# Shaping a minibinder against YdbC

The starting design is a 65-residue minibinder whose first strand pairs with a strand of its target, the uncharacterized *Bacillus subtilis* protein YdbC.

Target sequence: MLIKKMICEVDAANAEAFAKAQSQWEALSHISGFIKQAGGWRKTIDEPLTAEIISVWENREAYDHFMENEHDSIYEENDQKAVILSIEVTVYEEDKPFVHDLLHNPDIRYEPNWTVLKA

Starting design: QWRIEVTIRIRRNGPDVTVELLLKRRRPGRSRRSLTRRFYFTLPASDFRFFFFFLLKYFVRRVRR

Folding the sequences together gives this model.
Amino acid sequence: MLIKKMICEVDAANAEAFAKAQSQWEALSHISGFIKQAGGWRKTIDEPLTAEIISVWENREAYDHFMENEHDSIYEENDQKAVILSIEVTVYEEDKPFVHDLLHNPDIRYEPNWTVLKA
Amino acid sequence: QWRIEVTIRIRRNGPDVTVELLLKRRRPGRSRRSLTRRFYFTLPASDFRFFFFFLLKYFVRRVRR
Repeated sequence: MLIKKMICEVDAANAEAFAKAQSQWEALSHISGFIKQAGGWRKTIDEPLTAEIISVWENREAYDHFMENEHDSIYEENDQKAVILSIEVTVYEEDKPFVHDLLHNPDIRYEPNWTVLKA
Repeated sequence: QWRIEVTIRIRRNGPDVTVELLLKRRRPGRSRRSLTRRFYFTLPASDFRFFFFFLLKYFVRRVRR
């Protein structure tokens, strides 16, 4: 499976706007090879706030196809650019048995509205 | 067979952004050996947000094999 891990630093003043934009990825549920996405805030209250989002794809080819053909139209509808101080994205392959723990991190307060499941 | 891990970090510095690219290699199902390569550069902040995703695709694809 292909994993995309996104870590965002966000000023507390922009947390609500970030959360709203992050809740608008429902179109992913229809994308071929998409499996699931979940995320939330790190439980620390330190500034800036840190969000973590994990996306799971069947394979690299499905992720690459999405990024080439479909991602930009979805992203252009979201205005997240003004609310992020920094972003870190890691893309790597992972075996299916280990995916559960990536999506159930005890240090994360998960936001239900950020969860997207394959339709 | 080695698996490639690609990390891109972007941080805003006024009108510019700092970009850091990290490349690591990992063996499936084992404690991993990692080779880390780092590239560091500065780009103008712009509406070219898809350059971020394009760079990620390019580097992941190039070092995939």

Backbone hydrogen bonds join binder residues 6, 8, 10 and 12 to target Val91, Val89, Ile87 and Leu85. Alongside, the binder's helix rests against target Met67, Glu68 and His71, and several binder arginines meet acidic target side chains. All structures here are computer models, and all effects on binding are predicted from them rather than measured.

## Variant 1

The binder substitutions are valine 6 to leucine, valine 60 to serine and arginine 64 to serine. Val6 pairs with target Val91, while the other two contact target Arg60.

The combination likely leaves complex formation unaffected and is not kept. Leu6 preserves the pairing, and both serines hydrogen-bond to target Asp64. The loss of binder Arg11's salt bridge to target Glu9 may offset these gains.

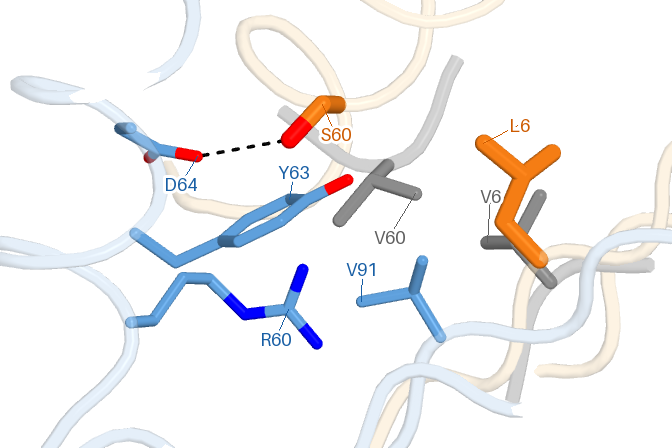
Valine 6 to leucine and valine 60 to serine, with old side chains gray, new ones orange, and target Arg60, Tyr63, Asp64 and Val91 blue. These views use one predicted model apiece and draw its polar contacts as dashes; a bond that most other predictions lack is treated as absent in the text.

## Variant 2

This variant changes glutamate 5 to asparagine, isoleucine 8 to methionine and arginine 11 to methionine. Glu5 lies against target Thr90 and Tyr92, Ile8 pairs with target Val89, and Arg11 contacts target Glu9 and Ser86.

Predicted binding decreases, so the starting design stays. The binder cannot be placed reliably, which leaves no contacts to explain the result.

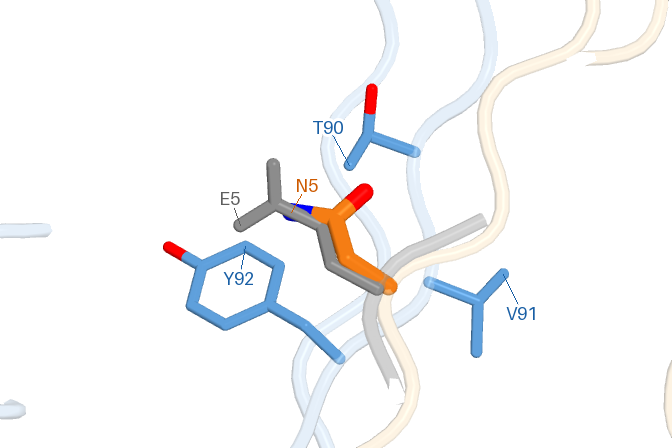
Glutamate 5 to asparagine, beside target Thr90, Val91 and Tyr92.

## Variant 3

Next come arginine 49 to glutamine, phenylalanine 52 to leucine and lysine 57 to tryptophan. Arg49 touches target Lys81, Phe52 grazes target Val89, and Lys57 meets target Met67 and Glu68.

The set appears inconsequential for predicted binding and is dropped. Gln49 and Trp57 cover much the same surfaces as their predecessors, and Leu52 gives up only a marginal contact, which may explain the tolerance.

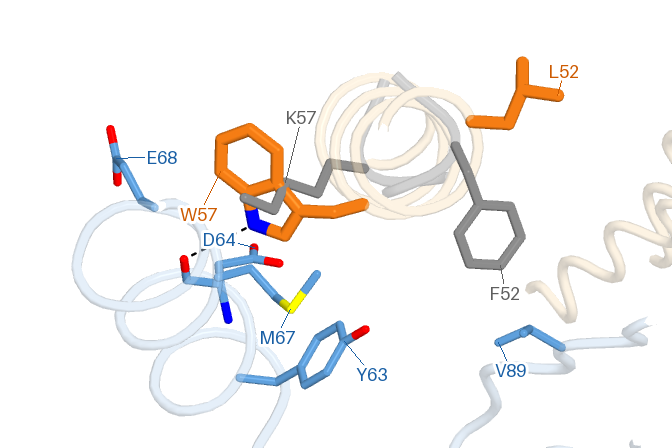
Lysine 57 to tryptophan and phenylalanine 52 to leucine, with target Asp64, Met67, Glu68 and Val89.

## Variant 4

Here valine 6 to leucine accompanies arginine 49 to lysine and arginine 64 to serine. The original residues contact target Val91, Lys81 and Arg60, respectively.

Together they likely leave complex formation unchanged, and the starting design remains. Lys49 lies against target Tyr75 and forms a salt bridge with target Glu76, while Ser64 scarcely reaches target Arg60. Gain and loss may cancel.

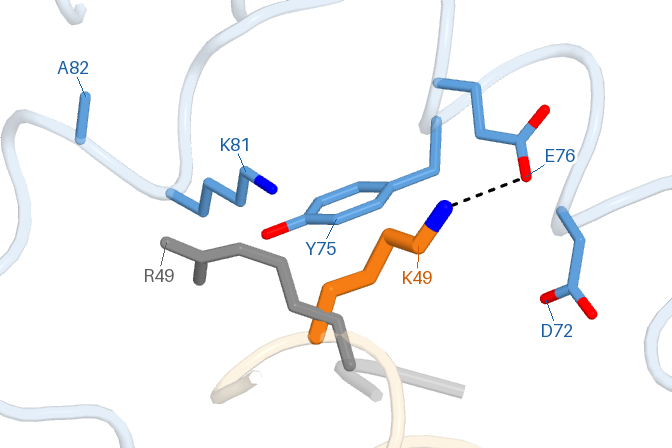
Arginine 49 to lysine, near target Tyr75, Glu76 and Lys81.

## Variant 5

The substitutions are isoleucine 8 to valine, valine 60 to serine and arginine 64 to serine. Ile8 pairs with target Val89, and the others touch target Arg60.

Essentially no change in binding is predicted, and nothing carries forward. Val8 keeps the backbone pairing, plausibly because valine, like isoleucine, is β-branched and suits a strand. Ser64 hydrogen-bonds to target Asp64.

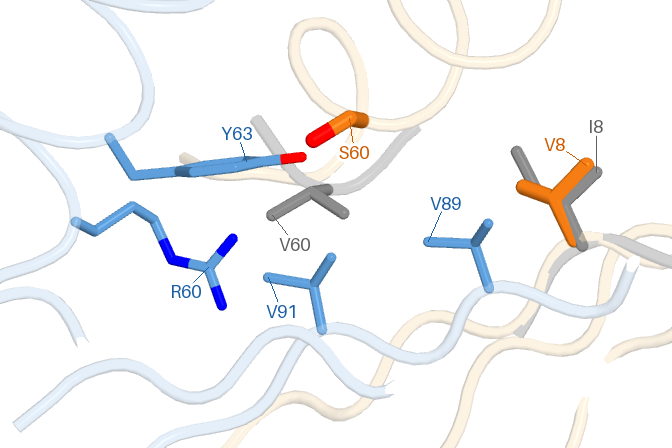
Isoleucine 8 to valine and valine 60 to serine, with target Arg60, Tyr63, Val89 and Val91.

## Variant 6

This variant combines valine 6 to tryptophan, glycine 29 to arginine and phenylalanine 53 to isoleucine. Val6 pairs with target Val91, Gly29 brushes target Asp95, and Phe53 rests on target His71.

The combination appears detrimental to predicted binding, though with some doubt, and is set aside. Trp6 adds packing against target Val91, and Arg29 reaches target Glu94 and Phe98, but Ile53 loses the histidine contact. Removing that aromatic ring may outweigh the additions.

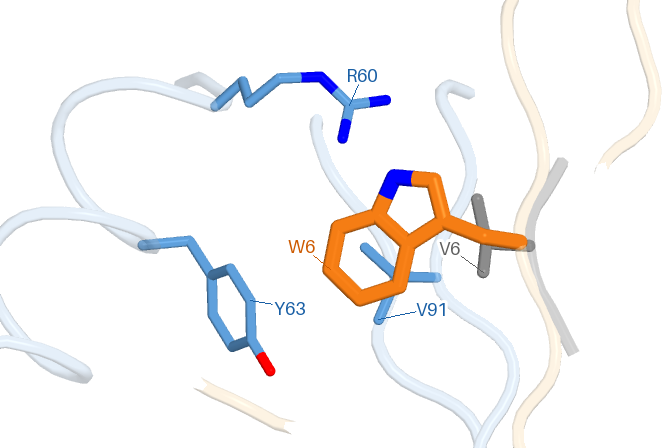
Valine 6 to tryptophan, beside target Arg60, Tyr63 and Val91.

## Variant 7

Threonine 36 to leucine is paired with leucine 56 to tyrosine. Thr36 has no lasting target contact, while Leu56, in the helix, sits against target Val89.

The pair likely favors complex formation and gives the best design so far. Tyr56 nestles against target Tyr63 and Val91 and hydrogen-bonds to target Asp64, and binder Gly29 gains a backbone hydrogen bond to target Glu94. A ring tipped with a hydroxyl suits a hydrophobic patch with a polar rim. Since Leu36 stays off the interface, tyrosine is a plausible explanation, but it is not tested alone.

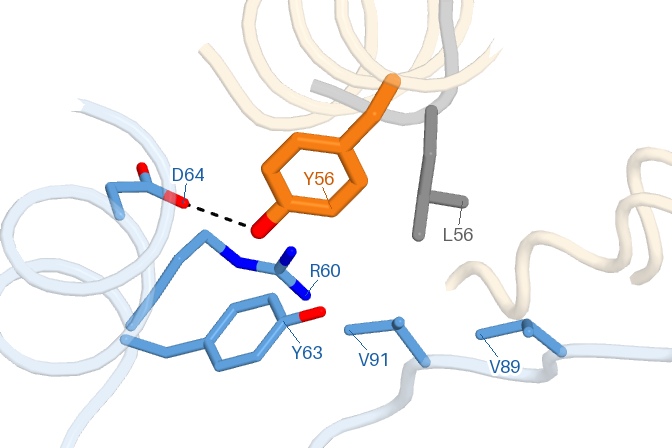
Leucine 56 to tyrosine, among target Tyr63, Asp64, Val89 and Val91.

## Variant 8

The new background receives valine 6 to leucine and isoleucine 10 to tryptophan. Val6 pairs with target Val91, and Ile10 both pairs with and leans on target Ile87.

Predicted binding decreases slightly, so variant 7 stands. Both pairings survive, and Trp10 spreads across target Leu85, Ser86 and Ile87. Binder Pro28 leaves target Asp95, but the contacts offer no clear cause.

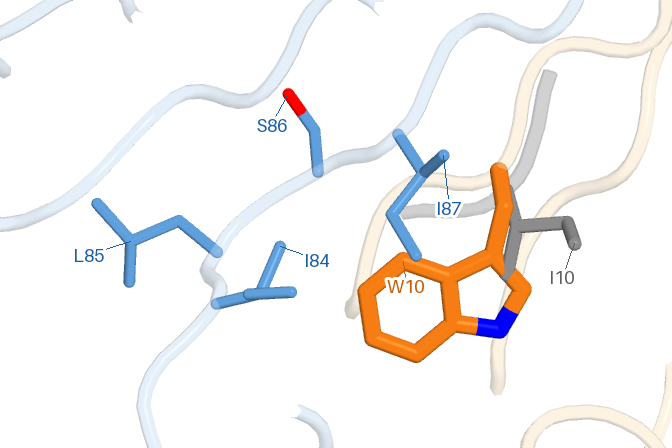
Isoleucine 10 to tryptophan, along target residues Ile84 to Ile87.

## Variant 9

The substitutions are isoleucine 4 to arginine, valine 6 to leucine and arginine 49 to lysine. Ile4 skims target Val91 and Tyr92, Val6 pairs with target Val91, and Arg49 now only grazes target Lys81.

The set appears slightly beneficial to predicted binding and becomes the best design so far. Lys49 forms a salt bridge with target Glu76, and binder Arg3 bonds to the backbone of target Glu93. Arg4 has no stable partner, and Leu6 makes only light contact. The same salt bridge accompanies no gain in variant 4, so the cause remains uncertain.

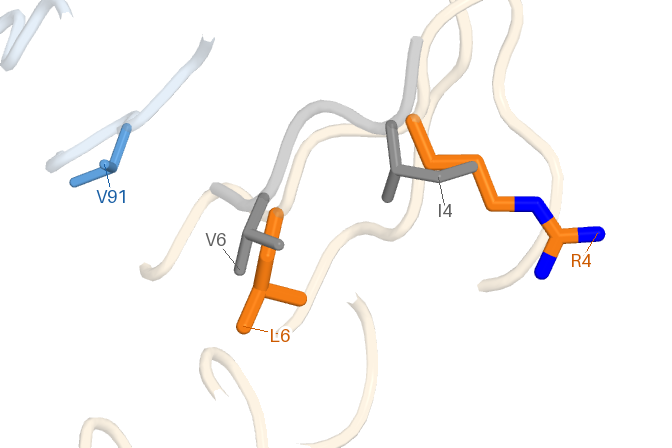
Valine 6 to leucine and isoleucine 4 to arginine, near target Val91.

## Variant 10

This variant changes asparagine 13 to valine, threonine 42 to arginine and leucine 43 to phenylalanine. None of the original residues consistently touches the target.

The substitutions likely leave complex formation unaffected and are not retained. The new side chains also stay off the interface, which fits the outcome despite some shifts in the binder's helix contacts.

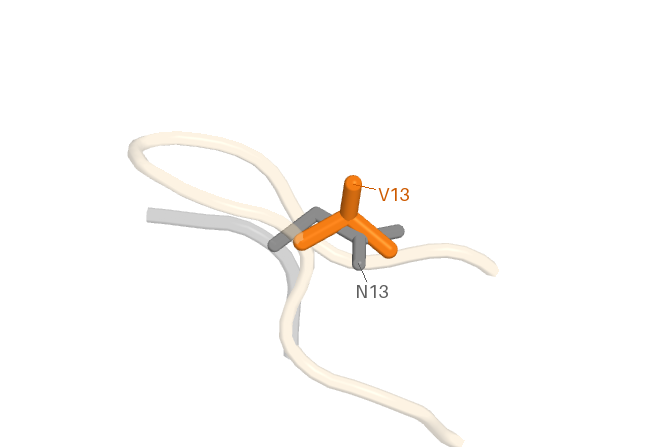
Asparagine 13 to valine, with no target residue near enough to draw.

## Variant 11

Leucine 43 to phenylalanine returns with phenylalanine 51 to serine and valine 63 to phenylalanine. Again, none of the replaced residues has a persistent target contact.

Predicted binding increases, making this the best design so far. Of the new residues, only Ser51 meets the target, at Lys81. Its neighbors also gain: Phe52 settles against target Ile84, and Phe53 against target Met6 and Ile87. A small polar residue just before the helix may let these rings seat better, although no variant isolates that substitution.

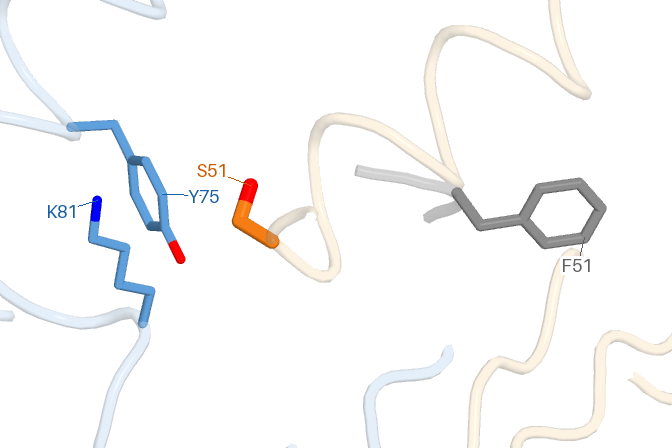
Phenylalanine 51 to serine, with the old binder laid onto the new pose near target Tyr75 and Lys81.

## Variant 12

Threonine 18 to valine is combined with valine 60 to serine. Neither original residue holds a target contact in this background.

The pair appears inconsequential for predicted binding, and variant 11 stands. Neither replacement engages the target, and hydrogen bonds and salt bridges gained and lost elsewhere may balance.

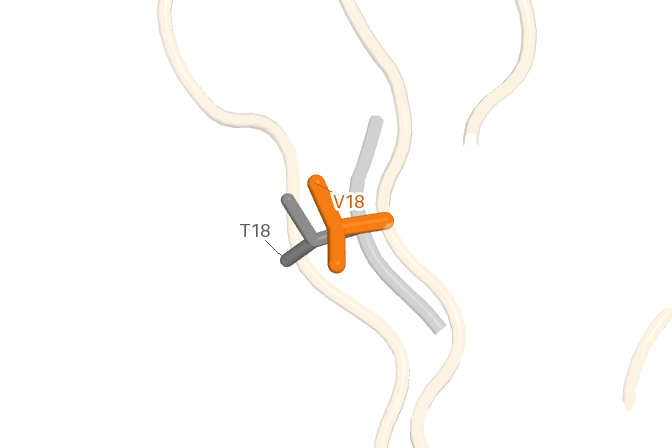
Threonine 18 to valine, with no target residue close enough to show.

## Variant 13

Threonine 18 to valine now accompanies arginine 64 to serine. Thr18 is off the interface, whereas binder Arg64 forms a salt bridge with target Asp64.

These substitutions likely leave complex formation unchanged and are not kept. Ser64 loses the bridge, while binder residues 48 to 50 pick up contacts with target Lys81. The bridge may be dispensable, or its loss compensated.

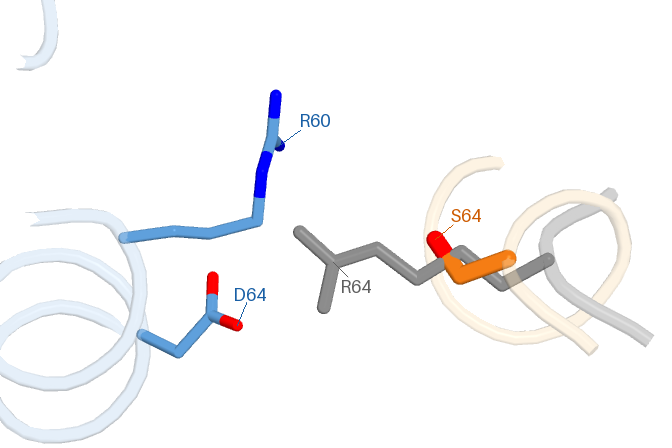
Arginine 64 to serine, near target Arg60 and Asp64.

## Variant 14

The substitutions are isoleucine 8 to valine and glycine 29 to histidine. The original residues make backbone hydrogen bonds to target Val89 and Glu94, respectively.

Predicted binding decreases, so variant 11 remains. Val8 stays paired, and His29 reaches target Asp95 and Phe98, but binder Arg3 and Arg26 lose their bonds to the backbone of target Glu93. Because Val8 is tolerated in variant 5, a reasonable inference is that a large side chain at position 29 disturbs this region, which would also fit variant 6.

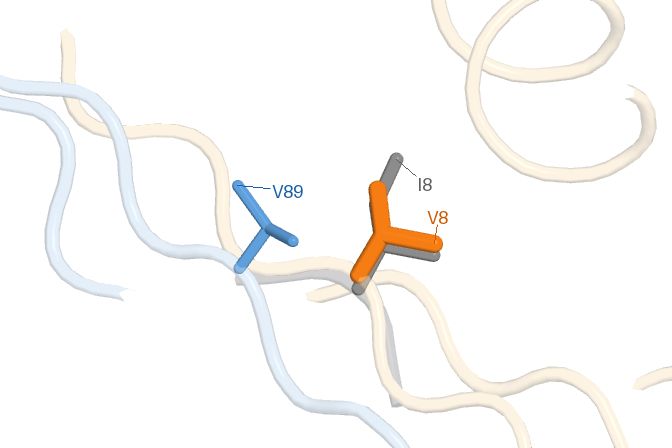
Isoleucine 8 to valine, opposite target Val89.

## Variant 15

This variant changes phenylalanine 52 to glutamine and lysine 57 to tyrosine. Phe52 covers target Ile84, Leu85 and Ile87. Lys57 bonds to the backbone of target Met67 and forms a salt bridge with target Asp72.

The pair likely disfavors complex formation and is discarded. Gln52 still meets both isoleucines, but brings a polar amide to a hydrophobic surface. Tyr57 lies against target Met67 and Glu68 without lysine's polar bonds. Either could contribute. Variant 3 tolerates changes at both positions, but there residue 52 stays hydrophobic and these contacts are less developed.

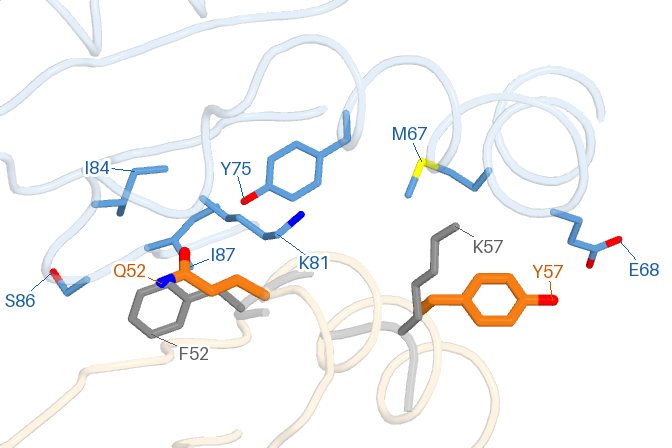
Phenylalanine 52 to glutamine and lysine 57 to tyrosine, with target Met67, Glu68, Ile84 and Ile87.

## What YdbC wants from a binder

The best design overall is variant 11, which also carries the substitutions of variants 7 and 9. It is predicted to bind far better than the start, with moderate confidence in the modelled interface.

Final design: QWRRELTIRIRRNGPDVTVELLLKRRRPGRSRRSLLRRFYFTFPASDFKFSFFFLYKYFVRRFRR

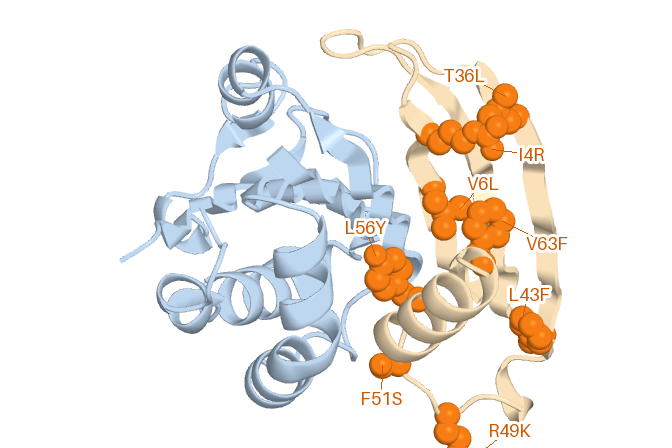
The whole complex, with the target pale blue, the binder pale orange and side chains that differ from the start as orange spheres.

The predictions favor a binder strand paired with the target through positions 8, 10 and 12, with β-branched side chains at 8 and 10. Binder arginines at 3, 9, 11, 26 and 61 complement the surrounding acidic residues, and glycine at 29 lets the loop backbone bond to target Glu94.

On the binder's helix, they favor phenylalanines at 52 and 53 for the hydrophobic surface around target Ile87, preceded by serine at 51. Tyr56 combines packing with hydrogen bonding, finally resting on target Met67 and Val89 and bonding to target Tyr63, while Lys57 offers a positive charge to target Asp72. Binder positions 60 and 64 tolerate serine.

The predictions discourage bulky residues at binder positions 10 and 29, changing 5, 8 and 11 at once, combining a polar residue at 52 with tyrosine at 57, and possibly removing the ring at 53. Each caution comes from combined substitutions, so the part played by any single residue remains an inference.